Swaps on an antibody Fv against a DUF771 domain-containing protein

Target, a DUF771 domain-containing protein from Aerococcus (the sequence may be one domain of it): METTSLINSLIAKEIELAIAEKEKKIKELEIASDKGSIGDMKWFCERTGMSANPAKDRILYPFRKELEGKLVKYPESSGSKWQFNKFLVNQWITENFERW

Starting design, an antibody Fv with a heavy chain (HC) and a light chain (LC): VH: EVQLQESGPSLVKPSQTLSLTCSVTGDSITSNDWSWIRKFPGNKLEYMGYISARGGTYYHPSLKSRISITRDTSKNQYYLQLNSVTTEDTATYYCARTPPPYWGQGTSVTVSS VL: DIVLTQSPATLSVTPGDSVSLSCRASQSISDGLHWYQQKSHESPRLLIKYISQRESGIPSRFSGSGSGTDFTLSINSVETEDFGMYFCQQIYDLPYTFGGGTKLEIK

Predicted starting complex, target first:
Amino acid sequence: METTSLINSLIAKEIELAIAEKEKKIKELEIASDKGSIGDMKWFCERTGMSANPAKDRILYPFRKELEGKLVKYPESSGSKWQFNKFLVNQWITENFERW
Amino acid sequence: EVQLQESGPSLVKPSQTLSLTCSVTGDSITSNDWSWIRKFPGNKLEYMGYISARGGTYYHPSLKSRISITRDTSKNQYYLQLNSVTTEDTATYYCARTPPPYWGQGTSVTVSS
Amino acid sequence: DIVLTQSPATLSVTPGDSVSLSCRASQSISDGLHWYQQKSHESPRLLIKYISQRESGIPSRFSGSGSGTDFTLSINSVETEDFGMYFCQQIYDLPYTFGGGTKLEIK
Repeated sequence: METTSLINSLIAKEIELAIAEKEKKIKELEIASDKGSIGDMKWFCERTGMSANPAKDRILYPFRKELEGKLVKYPESSGSKWQFNKFLVNQWITENFERW
Repeated sequence: EVQLQESGPSLVKPSQTLSLTCSVTGDSITSNDWSWIRKFPGNKLEYMGYISARGGTYYHPSLKSRISITRDTSKNQYYLQLNSVTTEDTATYYCARTPPPYWGQGTSVTVSS
Repeated sequence: DIVLTQSPATLSVTPGDSVSLSCRASQSISDGLHWYQQKSHESPRLLIKYISQRESGIPSRFSGSGSGTDFTLSINSVETEDFGMYFCQQIYDLPYTFGGGTKLEIK
């Protein structure tokens, strides 16, 4: 009982570590596949689960100082295109989801 | 239909704490951001701050030392607390949802001895 | 803080007139501008969001335009229910700010 329980605990820990390493690798590959890709508002809405105006109200404007420039290009006028660096925006969303 | 209703005292003495409640119906306070805005005599509007869907807060820098915005998700209410008030805090206080268009009716608060 | 300057402060008109209300920002604010109407003893009512998007239920006589730092609310053929205060709000940078308002009143 005691030896078998220790062996099972060690196996479970090893499985946990292997899963964590695979999850890290999957995340790295997902980020790399987005490198250089530019998204539009439709992409951002799909990625965040919001429609355009809620996304502007709750994310794009409240966090503009973190986003504008390298991550997101804000339009100059109504109807102008929004542009998103998918790679950087995906990383930001992952790190900041709890704030919005 | 989303509705917001402010409640609280209409008269507060200087140096006391102003406490207001916004009761929300027709929407969950964990699904959107919720703001406090006040209108001073003379029609000047000031955005005071908000509490986000996940509970994060933002406060206007001029108020950050004395303002607190909190919520009770089980009651679907959020709150304004403004400490150490002066007569300059006399205003109509509104709760509002972000995204708009939903605003409360407003509650008039006078700070006077 | 971004300052919004509204002009004129008061606009006196007769029902049926067409009018334009100005809002000027102290810096470029992208499309982060809303327009509100507020009548006596009422809460603000959203008219236009993001420069030119008319809110549901707002009559087509209201329209918004502009870009950068200069924005306009237009009311085509003013009706008696349109009299009151009009405010612009920027939501480009925290703290969000409002203009000083334009009072639209009957001549």

Q: Where does the antibody sit, and what holds it there at the start?
A: The site mixes helix residues, among them Asn53, Asp57, Arg58, Arg64 and Arg99, with loop residues such as Tyr61, Pro62, Phe63 and Pro75. It carries a good deal of positive charge. At the start, LC Asp31 forms a salt bridge with target Lys56, LC Asp93 pairs with target Arg64 and Lys65, and LC Tyr50 packs on target Asn53, Lys56 and Tyr61. The heavy chain adds less: HC Ser31 makes a backbone hydrogen bond to target Arg58, and HC Pro99 packs on target Asp57.

Q: How should the answers below be read?
A: Every structure and every outcome here is computed; nothing was measured in an assay. Binder residues carry an HC or LC tag and are numbered sequentially along each chain. Each step is compared with the current lead, the best design so far.

1. Q: Is the HC G56Y variant predicted to be worse at binding than the current lead, here the starting design?
A: No, it is predicted to be better, and it becomes the current lead. HC Gly56, in CDR-H2, has no side chain and makes no steady contact with the target. HC Tyr56 packs on target Phe63 and Arg99, probably because an aromatic ring suits both a phenylalanine and an arginine. Nearby, HC Ser52 gains a hydrogen bond to the backbone of target Arg99. LC Gly32 loses its backbone hydrogen bond to target Tyr61.

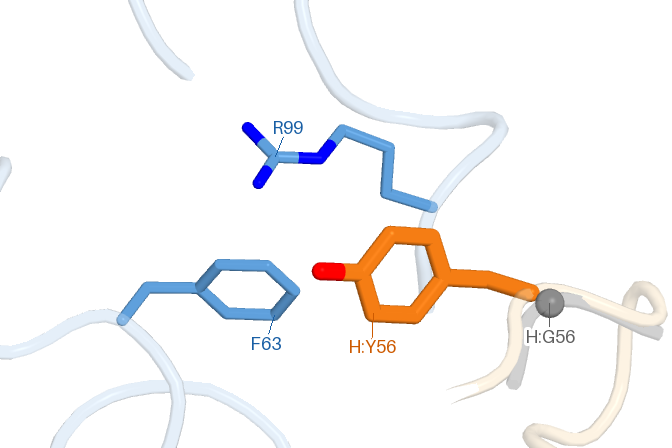
Close-up of HC G56Y with target Phe63 and Arg99; the old side chain is gray, the new one orange and the target's residues blue. Throughout, dashed lines are the polar contacts of just the one model drawn; the text goes by what most predictions agree on, which may be fewer bonds.

2. Q: Quick sanity check on LC K49T: predicted gain, loss, or wash?
A: Wash, by prediction, so the lead stays as it is. LC Lys49 is a framework residue at the edge of the site, only grazing target Asn53. LC Thr49 grazes the same residue. The swap removes a positive charge, but that charge had no firm partner, which probably explains why little changes.

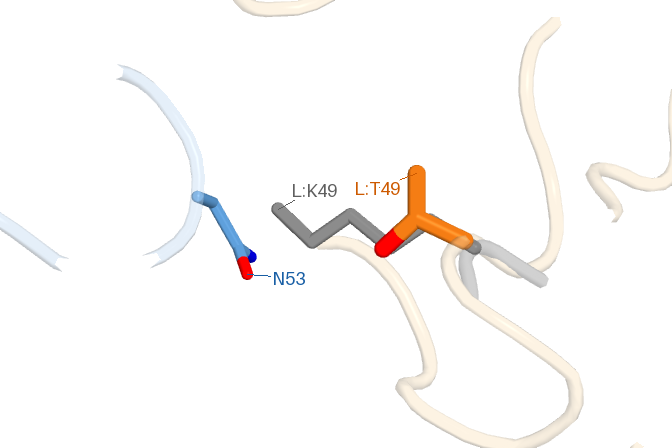
Close-up of LC K49T with target Asn53.

3. Q: Suppose someone swapped in LC G32W. Would that be a predicted upgrade for binding?
A: No, a large predicted downgrade, and the lead is unchanged. LC Gly32 sits in CDR-L1, lightly touching target Tyr61. With LC Trp32 the modelling no longer settles on a trustworthy bound arrangement, so there are no new contacts to interpret. A likely reason is size: tryptophan is the bulkiest side chain, put where there was none.

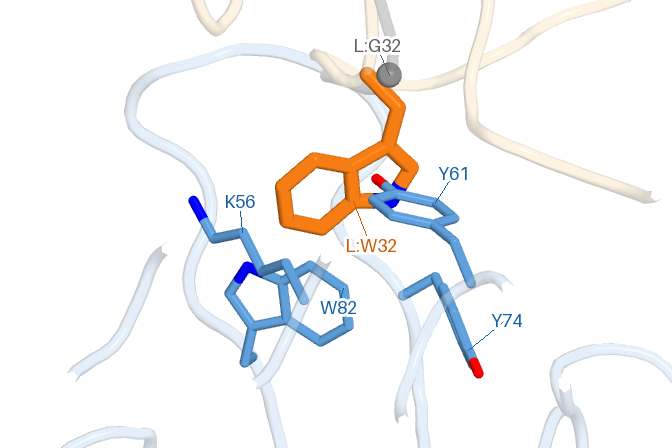
Close-up of LC G32W, the variant laid onto the earlier design's pose, with target Lys56, Tyr61, Tyr74 and Trp82.

4. Q: Would the HC D33T variant be preferred over the current lead for engaging the target, as modelled?
A: No, the lead is predicted to bind better and is kept. In the lead, HC Asp33 of CDR-H1 packs on target Arg58 and forms a salt bridge with it. HC Thr33 only brushes that arginine. HC Ser31 picks up a backbone hydrogen bond to target Arg58, which does not appear to make up the difference. Threonine carries no charge, so the loss of the salt bridge is the likely cause.

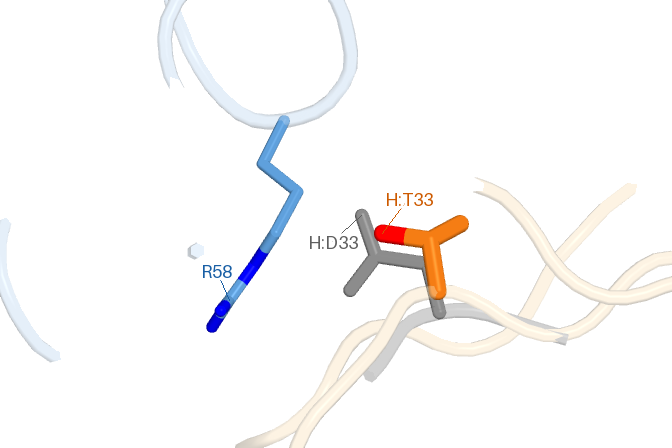
Close-up of HC D33T with target Arg58.

5. Q: Can the HC N32Q variant out-bind the current lead in the predictions?
A: No, it is predicted to tie, and the lead stays. HC Asn32, in CDR-H1, has only a glancing contact with target Arg58, and HC Gln32 has the same. Both side chains are uncharged amides, so similar behavior is plausible. Elsewhere, LC Ser52 gains a hydrogen bond to target Ser78, while LC Tyr50 loses one to the backbone of target Asn53.

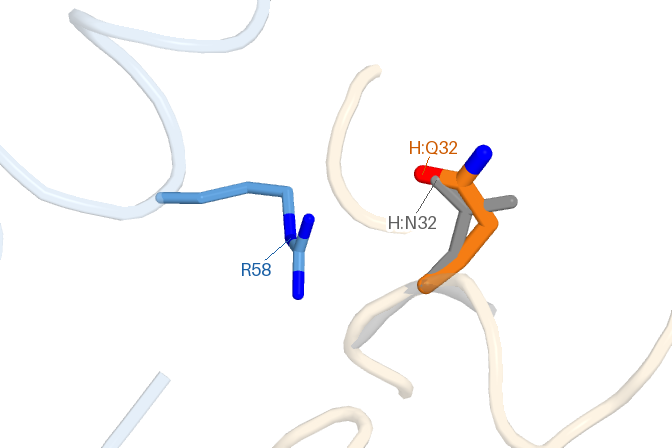
Close-up of HC N32Q with target Arg58.

6. Q: Is the LC L94I variant predicted to be worse at binding than the current lead?
A: Yes, worse by prediction, and it is not carried forward. LC Leu94, in CDR-L3, packs on target Pro62. LC Ile94 makes only slight contact with target Pro62 and Lys65. Both side chains are greasy and equal in atom count, so the difference probably lies in shape. Heavy-chain contacts thin out too, including the hydrogen bond from HC Ser52 to the backbone of target Arg99.

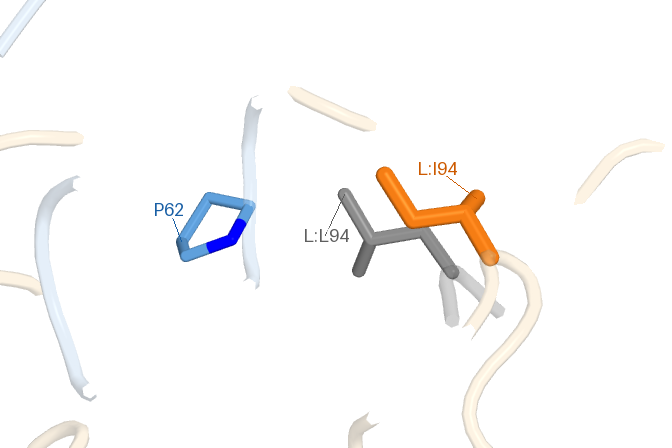
Close-up of LC L94I with target Pro62.

7. Q: Quick sanity check on HC S31N: predicted gain, loss, or wash?
A: A wash in the predictions; the lead remains. HC Ser31, in CDR-H1, is at the fringe of the lead's interface, with a faint contact to target Arg58. HC Asn31 has the same faint contact. Exchanging one small polar residue for another here seems to give the target nothing new to hold.

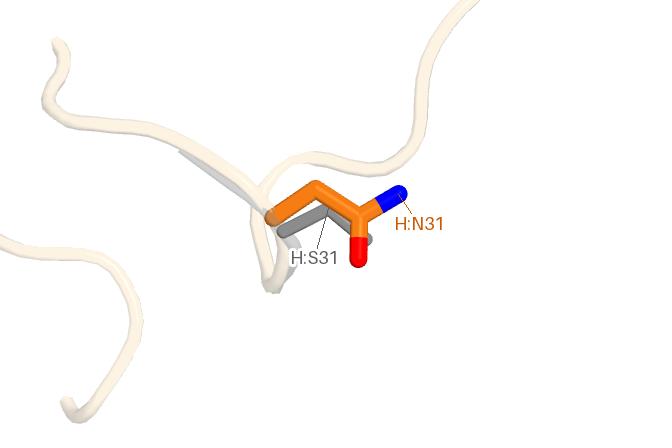
Close-up of HC S31N, with no target residue close enough to be drawn.

8. Q: Suppose someone swapped in LC S30L. Would that be a predicted upgrade for binding?
A: No, more of a wash by prediction, so the lead stands. LC Ser30, in CDR-L1, hydrogen bonds to target Tyr61 and to the backbone of target Pro75. LC Leu30 cannot do that with its side chain, but it packs on target Tyr74, Pro75 and Glu76. The likely reading is an even trade of polar contacts for greasy ones. LC Tyr50 also loses its hydrogen bond to the backbone of target Asp57.

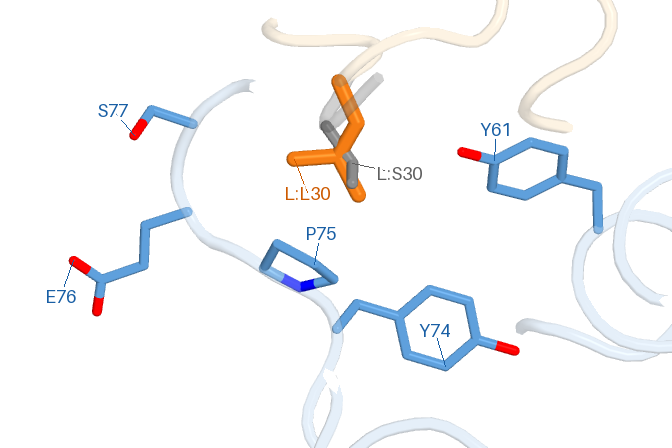
Close-up of LC S30L with target Tyr61, Tyr74, Pro75, Glu76 and Ser77.

9. Q: Would the HC D33G variant be preferred over the current lead for engaging the target, as modelled?
A: No, the lead is again predicted to bind better, and it is kept. HC Asp33 holds target Arg58 through packing and a salt bridge, while HC Gly33 has no steady contact with the target at all. HC Thr98 and HC Pro99 also lose packing, on target Asp57 and Pro54 respectively. As with threonine here, the missing negative charge is the likely cause.

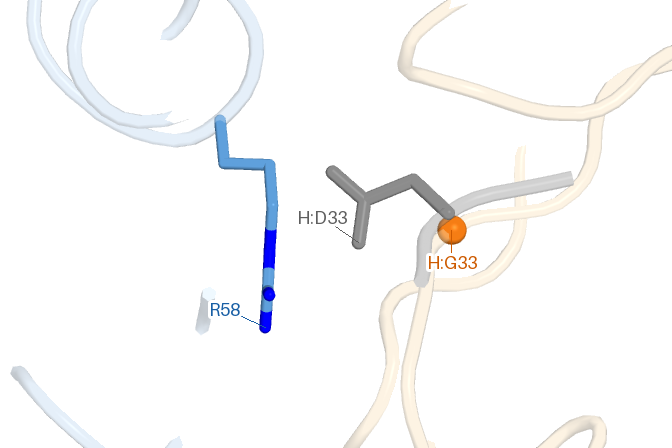
Close-up of HC D33G with target Arg58.

10. Q: Can the HC P99H variant out-bind the current lead in the predictions?
A: No, it is predicted to fall short, and the lead stays. HC Pro99, in CDR-H3, packs on target Pro54, Asp57 and Arg58, and HC His99 packs on the same three. LC Tyr50 loses its packing on target Tyr61 and its hydrogen bond to the backbone of target Asp57. The contacts do not fully explain the drop, though histidine, for all its polarity, gains no hydrogen bond here.

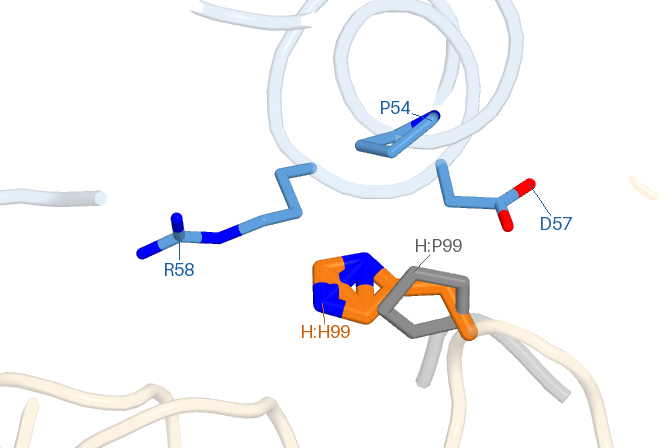
Close-up of HC P99H with target Pro54, Asp57 and Arg58.

11. Q: Is the LC Y50D variant predicted to be worse at binding than the current lead?
A: Yes, far worse by prediction, and the lead is unchanged. LC Tyr50, in CDR-L2, is a hub: it packs on target Asn53, Lys56 and Tyr61, and hydrogen bonds to target Asp57 and to the backbones of Asn53 and Asp57. With LC Asp50, no reliable bound pose emerges. The small side chain has no aromatic ring to cover that surface, a likely reason for the failure.

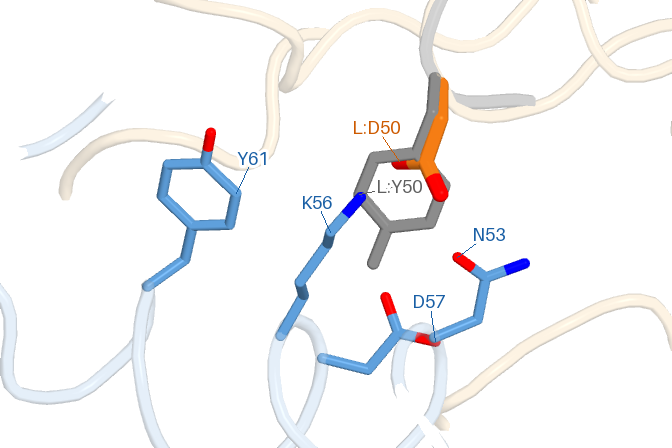
Close-up of LC Y50D, the variant laid onto the earlier design's pose, with target Asn53, Lys56, Asp57 and Tyr61.

12. Q: Quick sanity check on LC Y50N: predicted gain, loss, or wash?
A: Loss, and a large one by prediction; the lead stays. LC Asn50 replaces the same tyrosine hub, and again the model gives no dependable pose. Asparagine is neutral, so a negative charge is not needed to cause the failure seen with aspartate. What the two replacements share is the missing ring, which points to the aromatic side chain as the feature that matters.

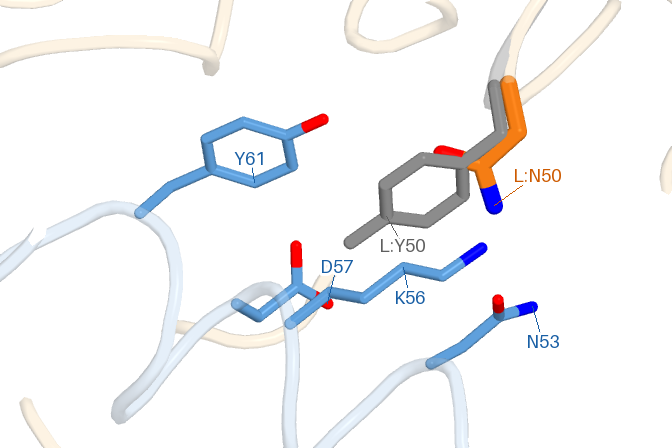
Close-up of LC Y50N, the variant laid onto the earlier design's pose, with target Asn53, Lys56, Asp57 and Tyr61.

13. Q: Suppose someone swapped in HC S52Y. Would that be a predicted upgrade for binding?
A: No, a predicted downgrade, and the lead is kept. HC Ser52, in CDR-H2, hydrogen bonds to the backbone of target Arg99. HC Tyr52 finds no steady contact, and HC Asp33 loses its salt bridge with target Arg58. HC Arg54 shifts from target Phe97 toward Glu98 and Arg99. Tyrosine is much larger than serine, so crowding of its neighbors is a plausible cause.

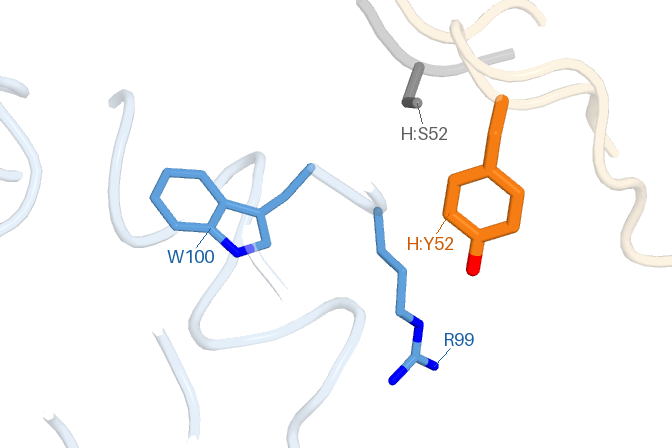
Close-up of HC S52Y with target Arg99 and Trp100.

14. Q: Would the LC I29L variant be preferred over the current lead for engaging the target, as modelled?
A: Yes, it is predicted to bind better, and it becomes the current lead. LC Ile29, in CDR-L1, has only a marginal contact with target Tyr61, and LC Leu29 has the same. Both are greasy side chains of equal atom count. The contacts do not explain the gain.

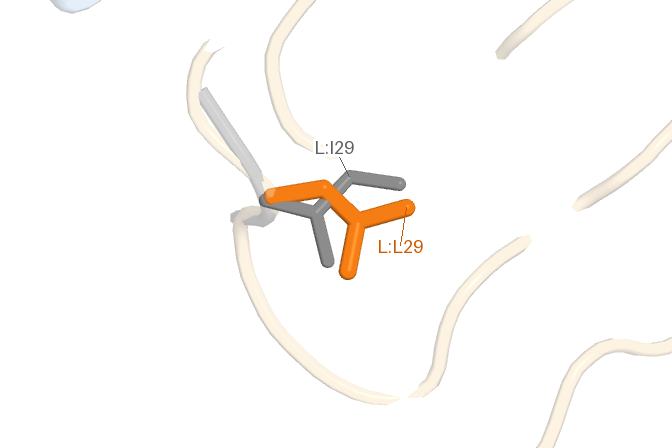
Close-up of LC I29L, with no target residue close enough to be drawn.

15. Q: Can the HC D33Y variant out-bind the current lead in the predictions?
A: No, it is predicted to fall short, so the lead stays. HC Tyr33 packs on target Pro62 but gives up the packing and salt bridge that HC Asp33 has with target Arg58. HC Tyr56 also loses its packing on target Phe63, and HC Ser52 its hydrogen bond to the backbone of target Arg99. Losing the negative charge again fits the result, even with a ring in its place.

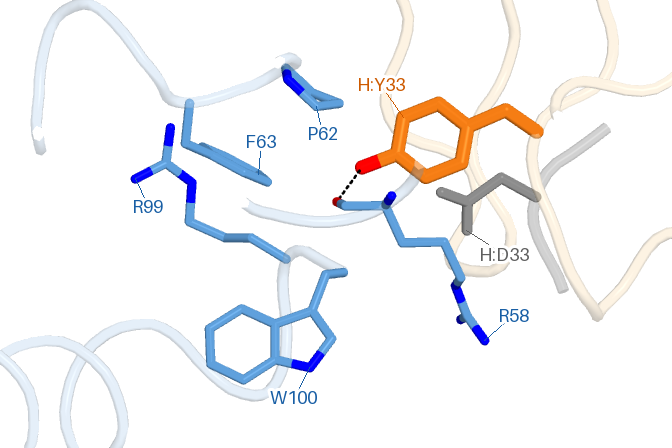
Close-up of HC D33Y with target Arg58, Pro62, Phe63, Arg99 and Trp100.

16. Q: Is the LC Y96F variant predicted to be worse at binding than the current lead?
A: No, they are predicted to be comparable, and the lead is unchanged. LC Tyr96, in CDR-L3, lightly touches target Tyr61 and Pro62. LC Phe96 packs on target Pro62, while LC Tyr92 loses its hydrogen bond to target Glu68 and HC Pro99 its packing on target Asp57. The swap removes a hydroxyl but keeps the ring, which may be why so little changes.

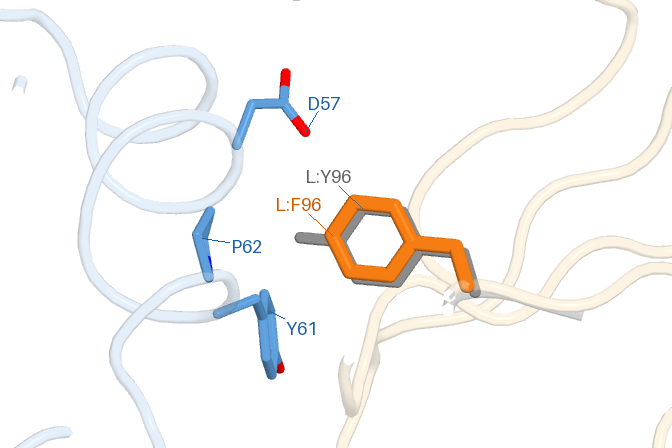
Close-up of LC Y96F with target Asp57, Tyr61 and Pro62.

17. Q: Quick sanity check on LC D93R: predicted gain, loss, or wash?
A: Loss, and a large one by prediction; the lead stays. LC Asp93, in CDR-L3, forms salt bridges with target Arg64 and Lys65. LC Arg93 barely meets target Lys65, and LC Tyr92 loses its backbone hydrogen bond to target Arg64. Putting a positive charge beside two others most likely replaces attraction with repulsion.

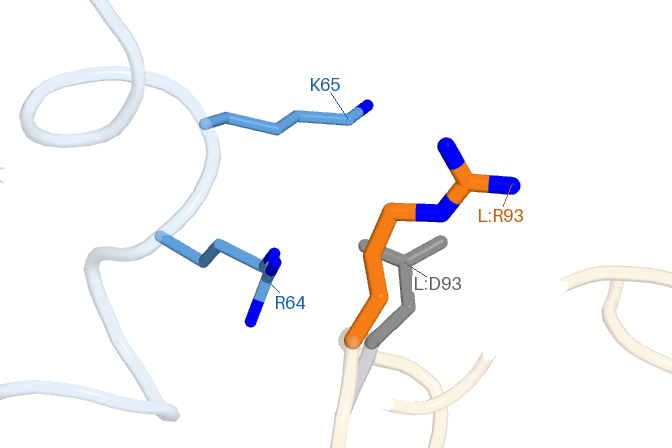
Close-up of LC D93R with target Arg64 and Lys65.

18. Q: Suppose someone swapped in HC P99S. Would that be a predicted upgrade for binding?
A: Yes, a predicted upgrade, and it becomes the current lead. HC Ser99 gives up the packing HC Pro99 has on target Pro54 but keeps contact with target Asp57 and Arg58. It also adds a hydrogen bond to target Asp57, a likely source of the gain. LC Tyr50 loses its hydrogen bond to the backbone of target Asp57, evidently a tolerable cost.

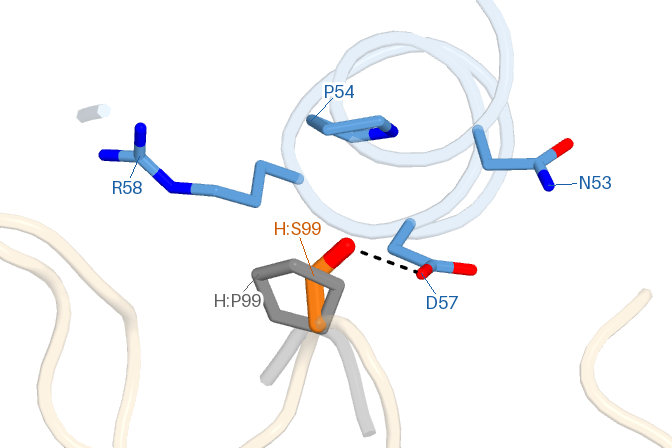
Close-up of HC P99S with target Asn53, Pro54, Asp57 and Arg58.

Q: Which design is the overall best?
A: The last lead, which carries HC G56Y + LC I29L + HC P99S and is predicted to be far better than the starting design.

Final design: VH: EVQLQESGPSLVKPSQTLSLTCSVTGDSITSNDWSWIRKFPGNKLEYMGYISARGYTYYHPSLKSRISITRDTSKNQYYLQLNSVTTEDTATYYCARTSPPYWGQGTSVTVSS VL: DIVLTQSPATLSVTPGDSVSLSCRASQSLSDGLHWYQQKSHESPRLLIKYISQRESGIPSRFSGSGSGTDFTLSINSVETEDFGMYFCQQIYDLPYTFGGGTKLEIK

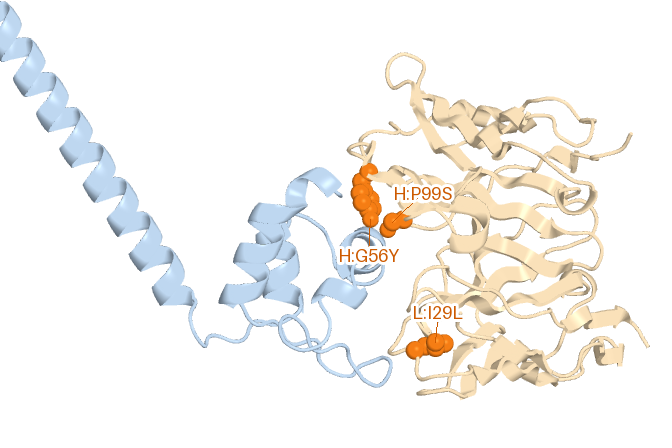
The whole final complex, with the target pale blue, the binder pale orange and the side chains that differ from the start shown as orange spheres.

Q: What does this target want from a binder?
A: The predictions favor negative charge facing the target's basic residues. HC Asp33 pairs with target Arg58, and threonine, glycine and tyrosine all do worse there. LC Asp93 pairs with target Arg64 and Lys65, where arginine is strongly disfavored. LC Asp31 holds target Lys56, though no swap tests it.

They also favor aromatic rings at two places. LC Tyr50 anchors the middle of the site, and neither aspartate nor asparagine can stand in for it. HC Tyr56 covers target Phe63 and Arg99 better than an empty glycine, though no other side chain is tried.

Size and shape matter as well. Small residues are favored at HC 52 and LC 32, where tyrosine and tryptophan respectively do worse. Leucine is favored over isoleucine at LC 94, against target Pro62. At HC 99, serine, with its hydrogen bond to target Asp57, is favored over proline, and proline over histidine. Leucine at LC 29 is favored too, for reasons the contacts do not show.

The swaps tried at HC 31, HC 32, LC 30, LC 49 and LC 96 change little, so those positions look more forgiving. What to avoid is positive charge near target Arg64 and Lys65, bulk in tight spots, and the loss of HC Asp33 or LC Tyr50.